Side-chain changes in a nanobody modelled against a Natronorubrum bangense protein

The target was the heavy metal transport/detoxification protein of Natronorubrum bangense. Its site comprised a helical surface and neighbouring loops, where acidic side chains surrounded a small patch suited to nonpolar packing. All structures were computer models, and the effects on binding were predicted from their interfaces rather than measured.

Target sequence: MIGCRESSDVSYTENTPVRYPTSPKTERSLPSRPETPAMKQTTLEVTGMACDGCEATVTDALEALEGVASATADHEAGEVRVEHDETTVDEITVSGTIEDAGYDVAT

Starting nanobody (VHH) sequence: EVQLVESGGGLVQTGGSLRLSCTASGSISNFIYMGWYRQVPGTQYELVAGILRSGRLLYEDSVKGRFTISRDNAKNTLYLQMNSLKPEDTGMYYCAGLASGGTRPSWGQGTQVTVSS

Modelled complex:
């Protein structure tokens, strides 16, 4: 599994600050819903993250989702926190994305 | 884009059962999760039941013990067995899923479930 196993061999150039442009929203039909923002902060217990590289893998995957405002991961605490619009990104979406990235979500 | 089509809804009396099916136009094995959502008119969607690619199951508390989600990857079909139905279960039921690498879920058109008292 690709991840955070290579901590002793880190060079300063592996973490380039890059701002990625957001892709234009694809055309999709969505059900009608209230205009009230449904932003929520969700904290999940996540195991299998061993270093800052694992944190970045998780946060990048979560932030790629439409409806995620931010994500942070703390491998020492075993926590992932996500600020998201819960009407478009719900708990199963967050959990599934973390598991697809290769880490375990405690339930 | 994979299309999802629900079927199996209908009118049923309290205490009855229904089985919903959701057939995908392509493989569901690439979905990192699939789930059933429901909406009562004028309310937000709620996840009723979900199944992750790993097989891990999620259920809303109000349906635990009454509803069972399952999938058949060979048939590209997701199921929801609904037993002991109550009037509170009335709503439009949607199948949804997120493919690996996707940025937003695919949704079906919905199937109506109406539970009469």
């Amino acid at each position: 599994m690709i991840g955070c196993r290579e901590s002793s061999d880190v060079s300063y150039t592996e973490n380039t600050p890059v701002r990625y442009p957001t892709s234009p929203k694809t055309e999709r039909s969505l059900p009608s819903r209230p205009e009230t923002p449904a932003m929520k902060q969700t904290t999940l217990e996540v195991t299998g993250m061993a270093c800052d590289g694992c944190e970045a893998t998780v946060t990048d995957a979560l932030e790629a989702l439409e409806g995620v405002a931010s994500a942070t991961a703390d491998h020492e605490a075993g926590e992932v926190r996500v600020e998201h619009d819960e009407t478009t990104v719900d708990e199963i979406t967050v959990s599934g994305t973390i598991e697809d990235a290769g880490y375990d979500v405690a339930t | 884009e994979v299309q999802l089509v629900e079927s199996g809804g209908g009118l049923v009396q309290t205490g009855g059962s229904l089985r919903l099916s959701c057939t995908a136009s392509g493989s569901i094995s690439n979905f990192i999760y699939m789930g059933w959502y429901r909406q009562v008119p004028g309310t937000q969607y709620e996840l009723v039941a979900g199944i992750l690619r790993s097989g891990r199951l999620l259920y809303e508390d109000s349906v635990k013990g009454r509803f069972t989600i399952s999938r058949d990857n060979a048939k590209n079909t997701l199921y929801l067995q609904m037993n002991s139905l109550k009037p509170e279960d009335t709503g439009m039921y949607y199948c949804a899923g997120l493919a690996s690498g996707g940025t937003r879920p695919s949704w079906g058109q919905g199937t109506q479930v109406t539970v009469s008292s």

Residues were numbered sequentially along each chain, not by an antibody scheme. In the starting model, binder Tyr33, Leu47, Leu52 and Leu58 gathered around target Ile92. Binder Tyr37 hydrogen-bonded to target Asp90, while binder Arg53, Arg56 and Arg104 formed salt bridges with target Asp100, Glu99 and Glu66, respectively. Each candidate was made from and compared with the current lead, initially this design.

The first candidate combined Arg56→His and Arg104→Ile, which were predicted to disfavor complex formation. Arg56, in CDR2, had paired with target Glu99 and rested against Thr107, and Arg104, in CDR3, had paired with target Glu66. The variant could not be placed reliably on the target. Histidine is shorter than arginine and mostly neutral, and isoleucine is nonpolar, so lost charge pairing was a plausible cause, although neither mutation was tested alone.

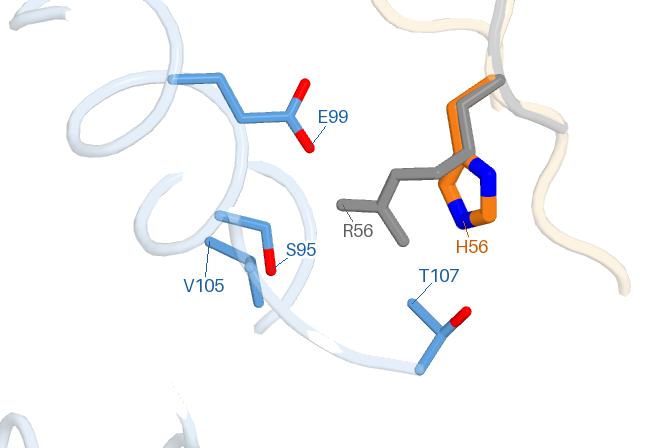
Arg56→His is overlaid on the earlier pose near target Glu99 and Thr107, with the old side chain gray, the new one orange and target residues blue. In every panel, a dashed line is a polar contact in that particular model; the description keeps to bonds found in a majority of the models.

Tyr33→Phe with Arg56→His was a heavy loser in predicted binding. Tyr33, in CDR1, had lain against target Ile92 and Thr93 and hydrogen-bonded to the latter. Phenylalanine retained the ring without its hydroxyl, while histidine again put the salt bridge to target Glu99 at risk. No dependable pose emerged, perhaps because both polar attachments were weakened at once.

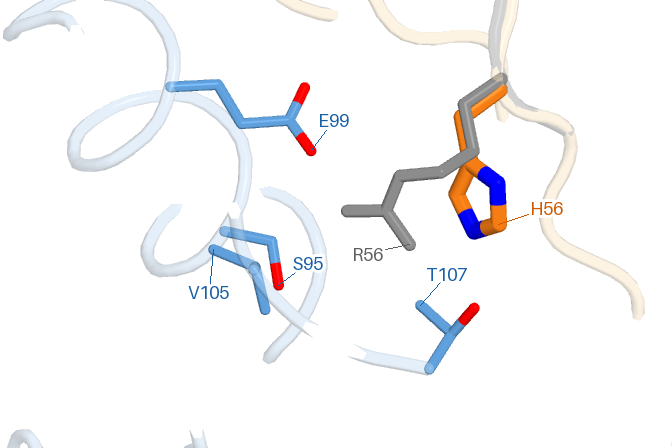
Arg56→His is overlaid on the earlier pose beside target Ser95, Glu99, Val105 and Thr107.

Within the binder, Gly50→Ser and Leu98→Ile sharply decreased computed affinity. Gly50, in CDR2, had only grazed target Ile92, and Leu98, in CDR3, had lightly touched target Leu65, Thr93 and Thr97. These faint contacts did not explain why the variant lacked a credible pose, though an added side chain or altered branching might have crowded its surroundings.

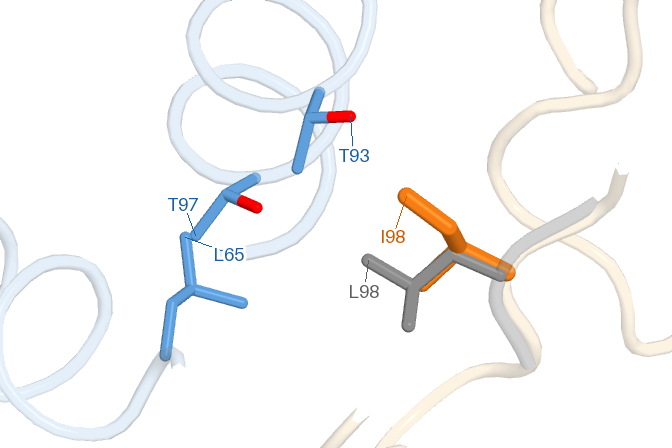
Leu98→Ile is superimposed on the earlier pose near target Leu65, Thr93 and Thr97.

Once Leu52→Ser was in the sequence, expected affinity was much lower. This CDR2 leucine had packed against target Ile92, and with serine the binder's position became uncertain. A small polar side chain probably could not replace the hydrophobic cover that leucine had provided. The starting design remained the current lead.

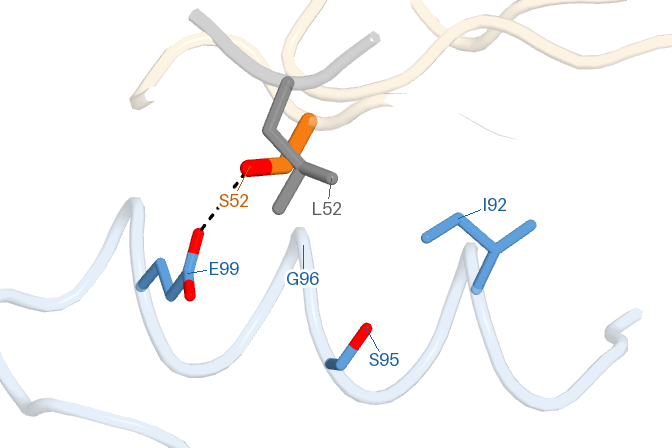
Leu52→Ser is shown with target Ile92, Ser95, Gly96 and Glu99.

With Ser100→Arg and Gly102→Ala, both in CDR3, the modelled grip on the target tightened. Binder Ser100 had hydrogen-bonded to target Asp100, whereas arginine lay against that residue and formed a salt bridge with it. Ala102, like the glycine before it, only brushed target Leu65, and binder Ile32 lost its packing against target Thr97. The new charge pair offered one explanation, but this candidate did not separate the mutations. Both were carried forward.

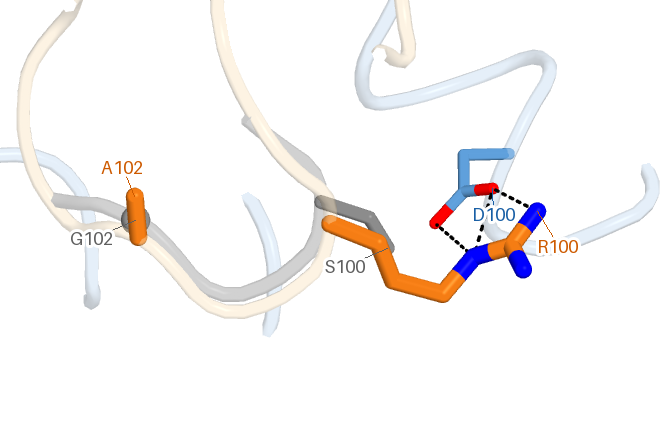
Ser100→Arg and Gly102→Ala are shown with target Asp100.

Ile32→Val and Leu58→Phe likely favored complex formation, according to the models. In CDR1, valine preserved the contacts with target Gly96 and Asp100. In CDR2, phenylalanine reached target Glu91 as well as Ile92. The pose shifted, so that binder Leu52 met target Gly96, binder Ser54 hydrogen-bonded to target Glu99, and binder Arg56 bonded to the backbone of target Val105. The benefit may have come from this overall reseating, and both mutations entered the current lead.

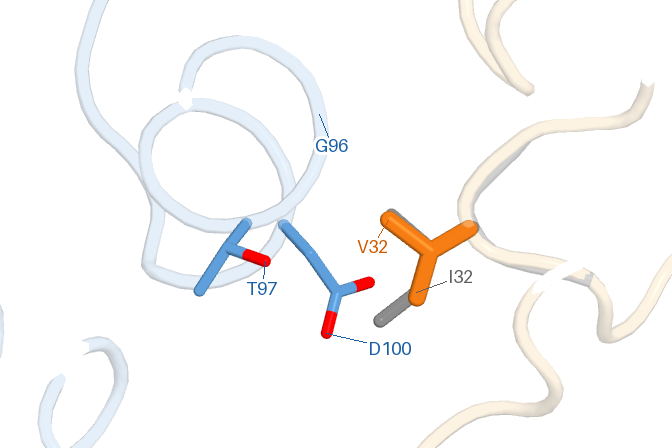
Ile32→Val is shown near target Gly96, Thr97 and Asp100, with the old binder laid onto the new pose.

The reversion Arg100→Ser was about neutral for predicted binding. A hydrogen bond to target Asp100 replaced the salt bridge and packing, and a shift in pose brought binder Thr103 against target Ala64. A positive charge at this position therefore appeared dispensable, which cautioned against crediting arginine alone for the earlier gain. The current lead kept Arg100.

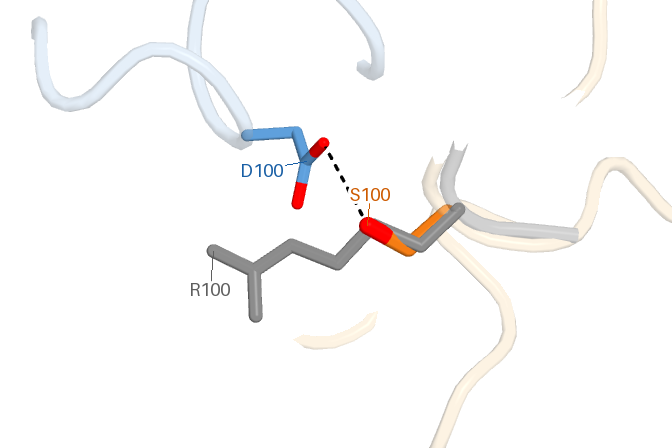
Arg100→Ser is shown beside target Asp100, with the old binder laid onto the new pose.

Together, Phe58→Tyr and Thr103→Ser decreased the binder's computed affinity. Unlike phenylalanine, Tyr58 made no lasting contact with target Glu91 or Ile92, whereas Ser103, in CDR3, kept the backbone hydrogen bond to target Glu66. As the pose moved, binder Tyr45 met target Pro31, but binder Leu52 and Ser54 lost their respective contacts with target Gly96 and Glu99. The added hydroxyl may have suited the nonpolar patch poorly, although a contribution from Ser103 could not be excluded. Neither mutation was kept.

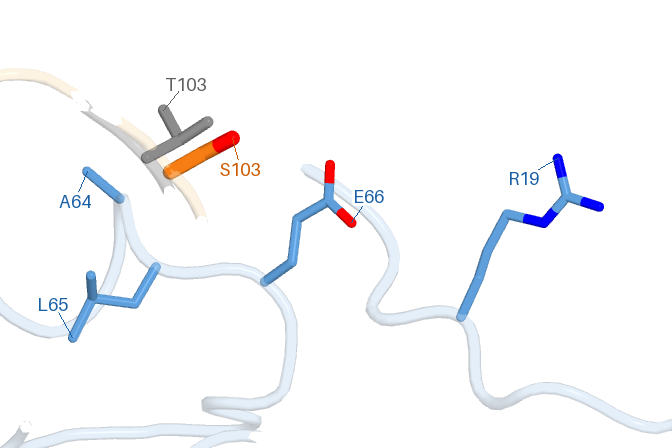
Thr103→Ser is shown with target Arg19, Ala64, Leu65 and Glu66.

With Tyr33→Ile in place, expected affinity was far lower. The tyrosine had both packed against target Ile92 and Thr93 and supplied a hydrogen bond, and no trustworthy arrangement was found without it. Hydrophobic character alone seemed insufficient here, since isoleucine lacks the reach, flat ring and hydroxyl of tyrosine.

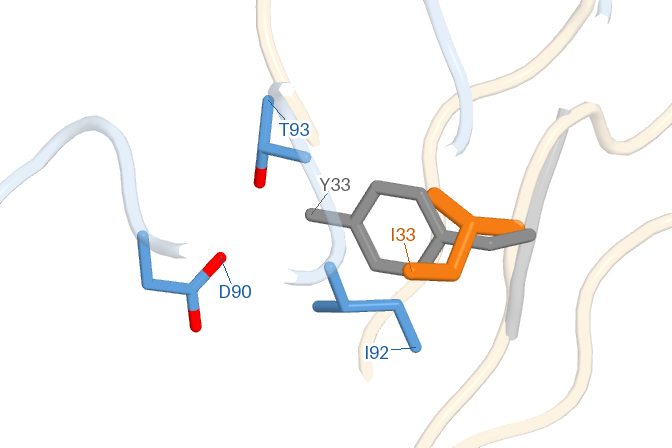
Tyr33→Ile is overlaid on the earlier pose near target Asp90, Ile92 and Thr93.

The predicted grip of the Tyr33→Glu variant loosened greatly. Its placement on the target was also unresolved. Glutamate can accept hydrogen bonds, but it offered no ring to cover target Ile92 and would have brought negative charge near target Asp90. Tyr33 was retained, its combination of aromatic surface and neutral polarity apparently being hard to replace.

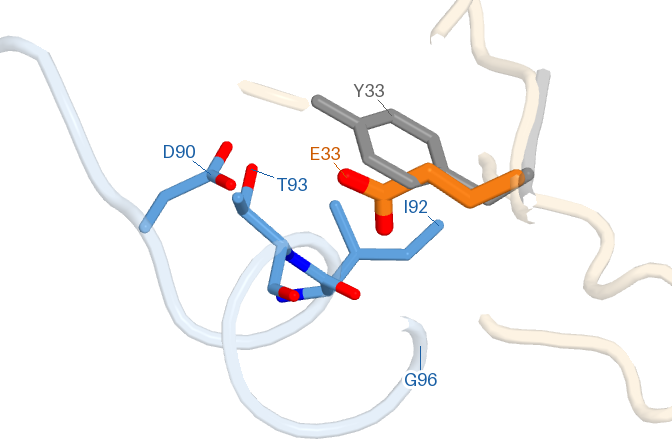
Tyr33→Glu is overlaid on the earlier pose near target Asp90, Ile92, Thr93 and Gly96.

Pro105→Arg was predicted to favor complex formation. This CDR3 proline had made no persistent contact with the target. In an adjusted pose, arginine hydrogen-bonded to the backbone of target Thr87 and Thr88, lay against Thr88 and formed a salt bridge with Asp90. Its long, positively charged side chain seemed well matched to a loop presenting both carbonyl oxygens and a carboxylate. This candidate became the current lead.

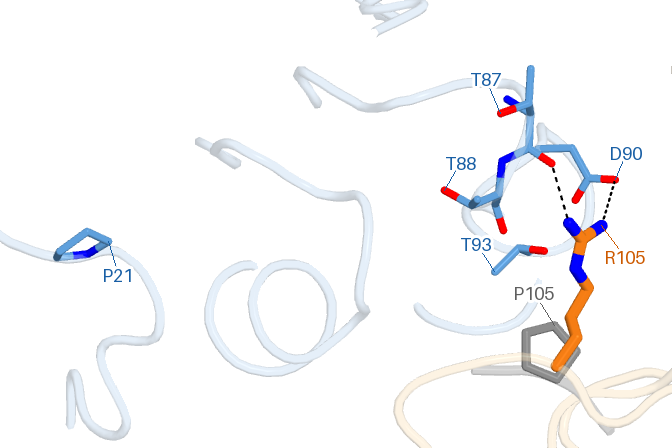
Pro105→Arg is shown with target Pro21, Thr87, Thr88, Asp90 and Thr93.

Thr103→Met could be called neutral for modelled binding. Methionine preserved the main-chain hydrogen bond to target Glu66 and added packing against that residue, without evident benefit. The useful interaction here probably belonged to the backbone, and Thr103 stayed.

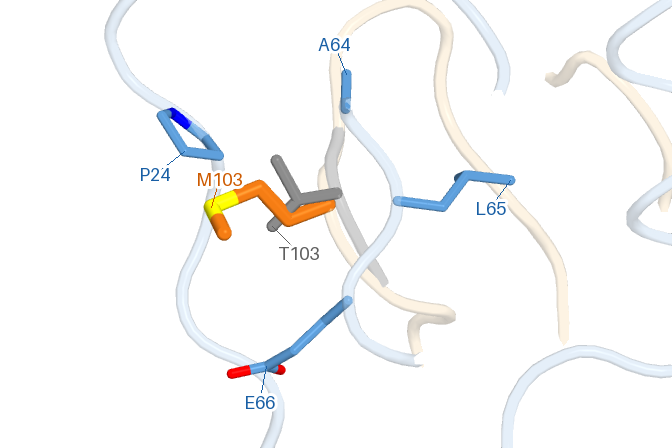
Thr103→Met is shown near target Pro24, Ala64, Leu65 and Glu66, with the old binder laid onto the new pose.

Introducing Leu98→Tyr and Arg105→Pro greatly decreased predicted affinity. Leu98 had by then settled against target Leu65, Arg105 had engaged the loop bearing target Asp90, and the variant had no well-defined pose. Removing arginine presumably surrendered its earlier gain. However, the previous lead had docked with Pro105 and differed from this candidate only at position 98, suggesting that the bulky tyrosine was itself poorly accommodated. Both mutations were discarded.

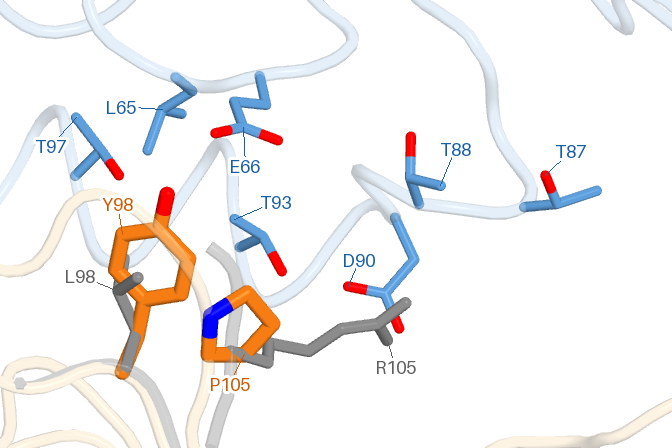
Arg105→Pro and Leu98→Tyr are overlaid on the earlier pose near target Leu65, Thr87, Thr88, Asp90 and Thr93.

Once Ser54→His and Arg56→Trp were present in CDR2, computed affinity was much lower. His54 scarcely reached target Glu99, to which serine had hydrogen-bonded. Trp56 leaned on target Thr107, replacing arginine's salt bridge to Glu99 and its bond to the Val105 backbone. Binder Phe58 also lost its packing against target Ile92. Aromatic bulk appeared a poor substitute for this polar network, and the current lead was unchanged.

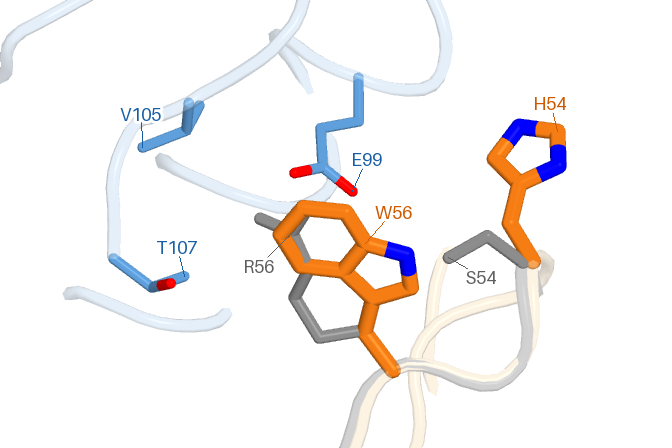
Arg56→Trp and Ser54→His are shown near target Glu99, Val105 and Thr107, with the old binder laid onto the new pose.

With Gly50→Asn and Ile51→Val, the modelled grip loosened markedly. Both original CDR2 residues had only skimmed target Ile92. Asn50 now pressed against it, while Val51 made no stable target contact. Binder Leu52 lost its packing against Ile92, as did binder Arg105 against target Thr88. Asparagine may have displaced a better nonpolar partner, although its effect was not separated from that of valine. Neither was adopted.

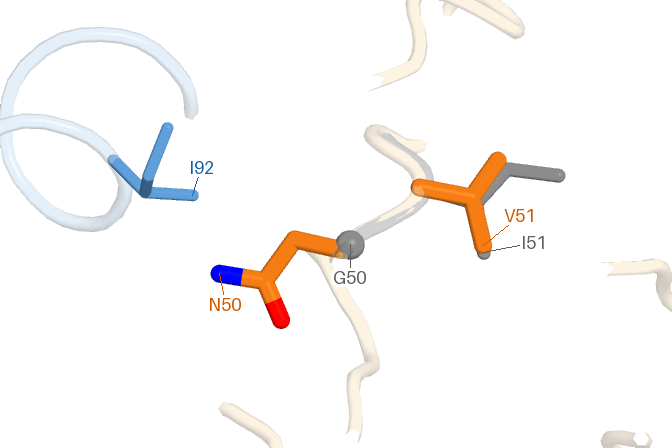
Gly50→Asn and Ile51→Val are shown with target Ile92.

Arg100→Pro and Thr103→Pro were predicted to leave complex formation essentially unaffected. Pro100 gave up the contacts with target Asp100, while Pro103 kept the backbone hydrogen bond to target Glu66 and added packing there. Because proline has no amide hydrogen, that bond presumably used its carbonyl oxygen. Both positions again seemed tolerant, though offsetting effects remained possible, and the current lead was retained.

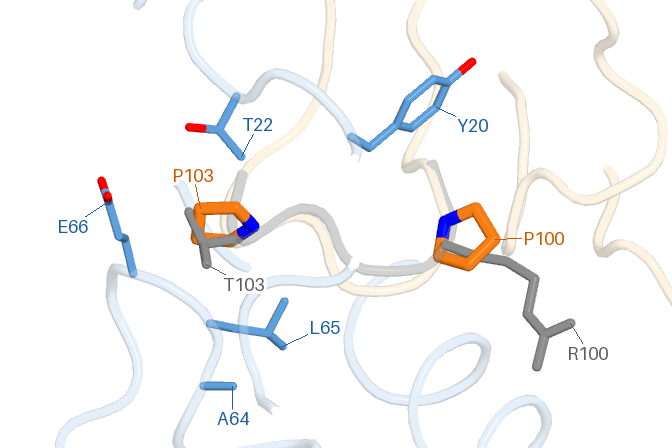
Thr103→Pro and Arg100→Pro are shown near target Tyr20, Thr22, Ala64, Leu65 and Glu66, with the old binder laid onto the new pose.

The best design overall carried Ile32→Val, Leu58→Phe, Ser100→Arg, Gly102→Ala and Pro105→Arg. Its predicted binding was far better than that of the starting nanobody, and its interface was modelled with confidence.

Final sequence: EVQLVESGGGLVQTGGSLRLSCTASGSISNFVYMGWYRQVPGTQYELVAGILRSGRLFYEDSVKGRFTISRDNAKNTLYLQMNSLKPEDTGMYYCAGLARGATRRSWGQGTQVTVSS

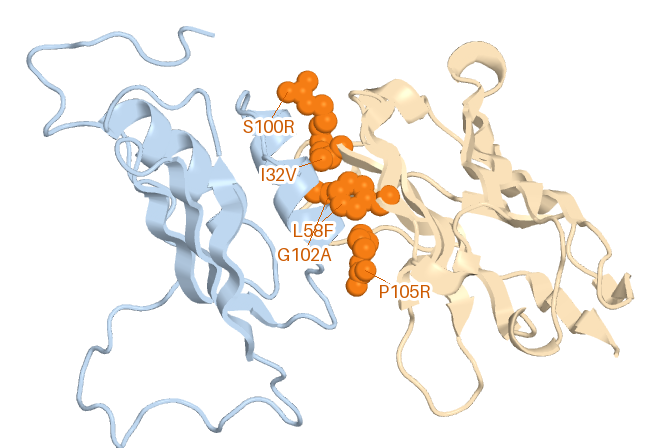
The final complex is shown with the target pale blue, the binder pale orange and the side chains that differ from the start as orange spheres.

Taken together, the predictions favored a binder that enclosed target Ile92 with Tyr33, Leu47, Leu52 and Phe58, with Tyr33 also hydrogen-bonding to target Thr93. Nearby, binder Val32 covered target Gly96, and binder Leu98 met target Leu65. Around this core, the favored side chains were arginines and hydrogen-bond donors facing the target's acidic residues: Tyr37 and Arg105 for Asp90, Ser54 and Arg56 for Glu99, Arg53 for Asp100, and Arg104 for Glu66. Single mutations gave the clearest support to Tyr33, Leu52 and Arg105, whereas binder positions 100 and 103 accepted varied side chains, the latter always keeping its backbone bond. The predictions argued against replacing Tyr33 or making position 52 small and polar. Less directly, through paired mutations, they also argued against removing Arg56 or Arg104, enlarging Gly50, replacing Leu98 or adding a hydroxyl to Phe58.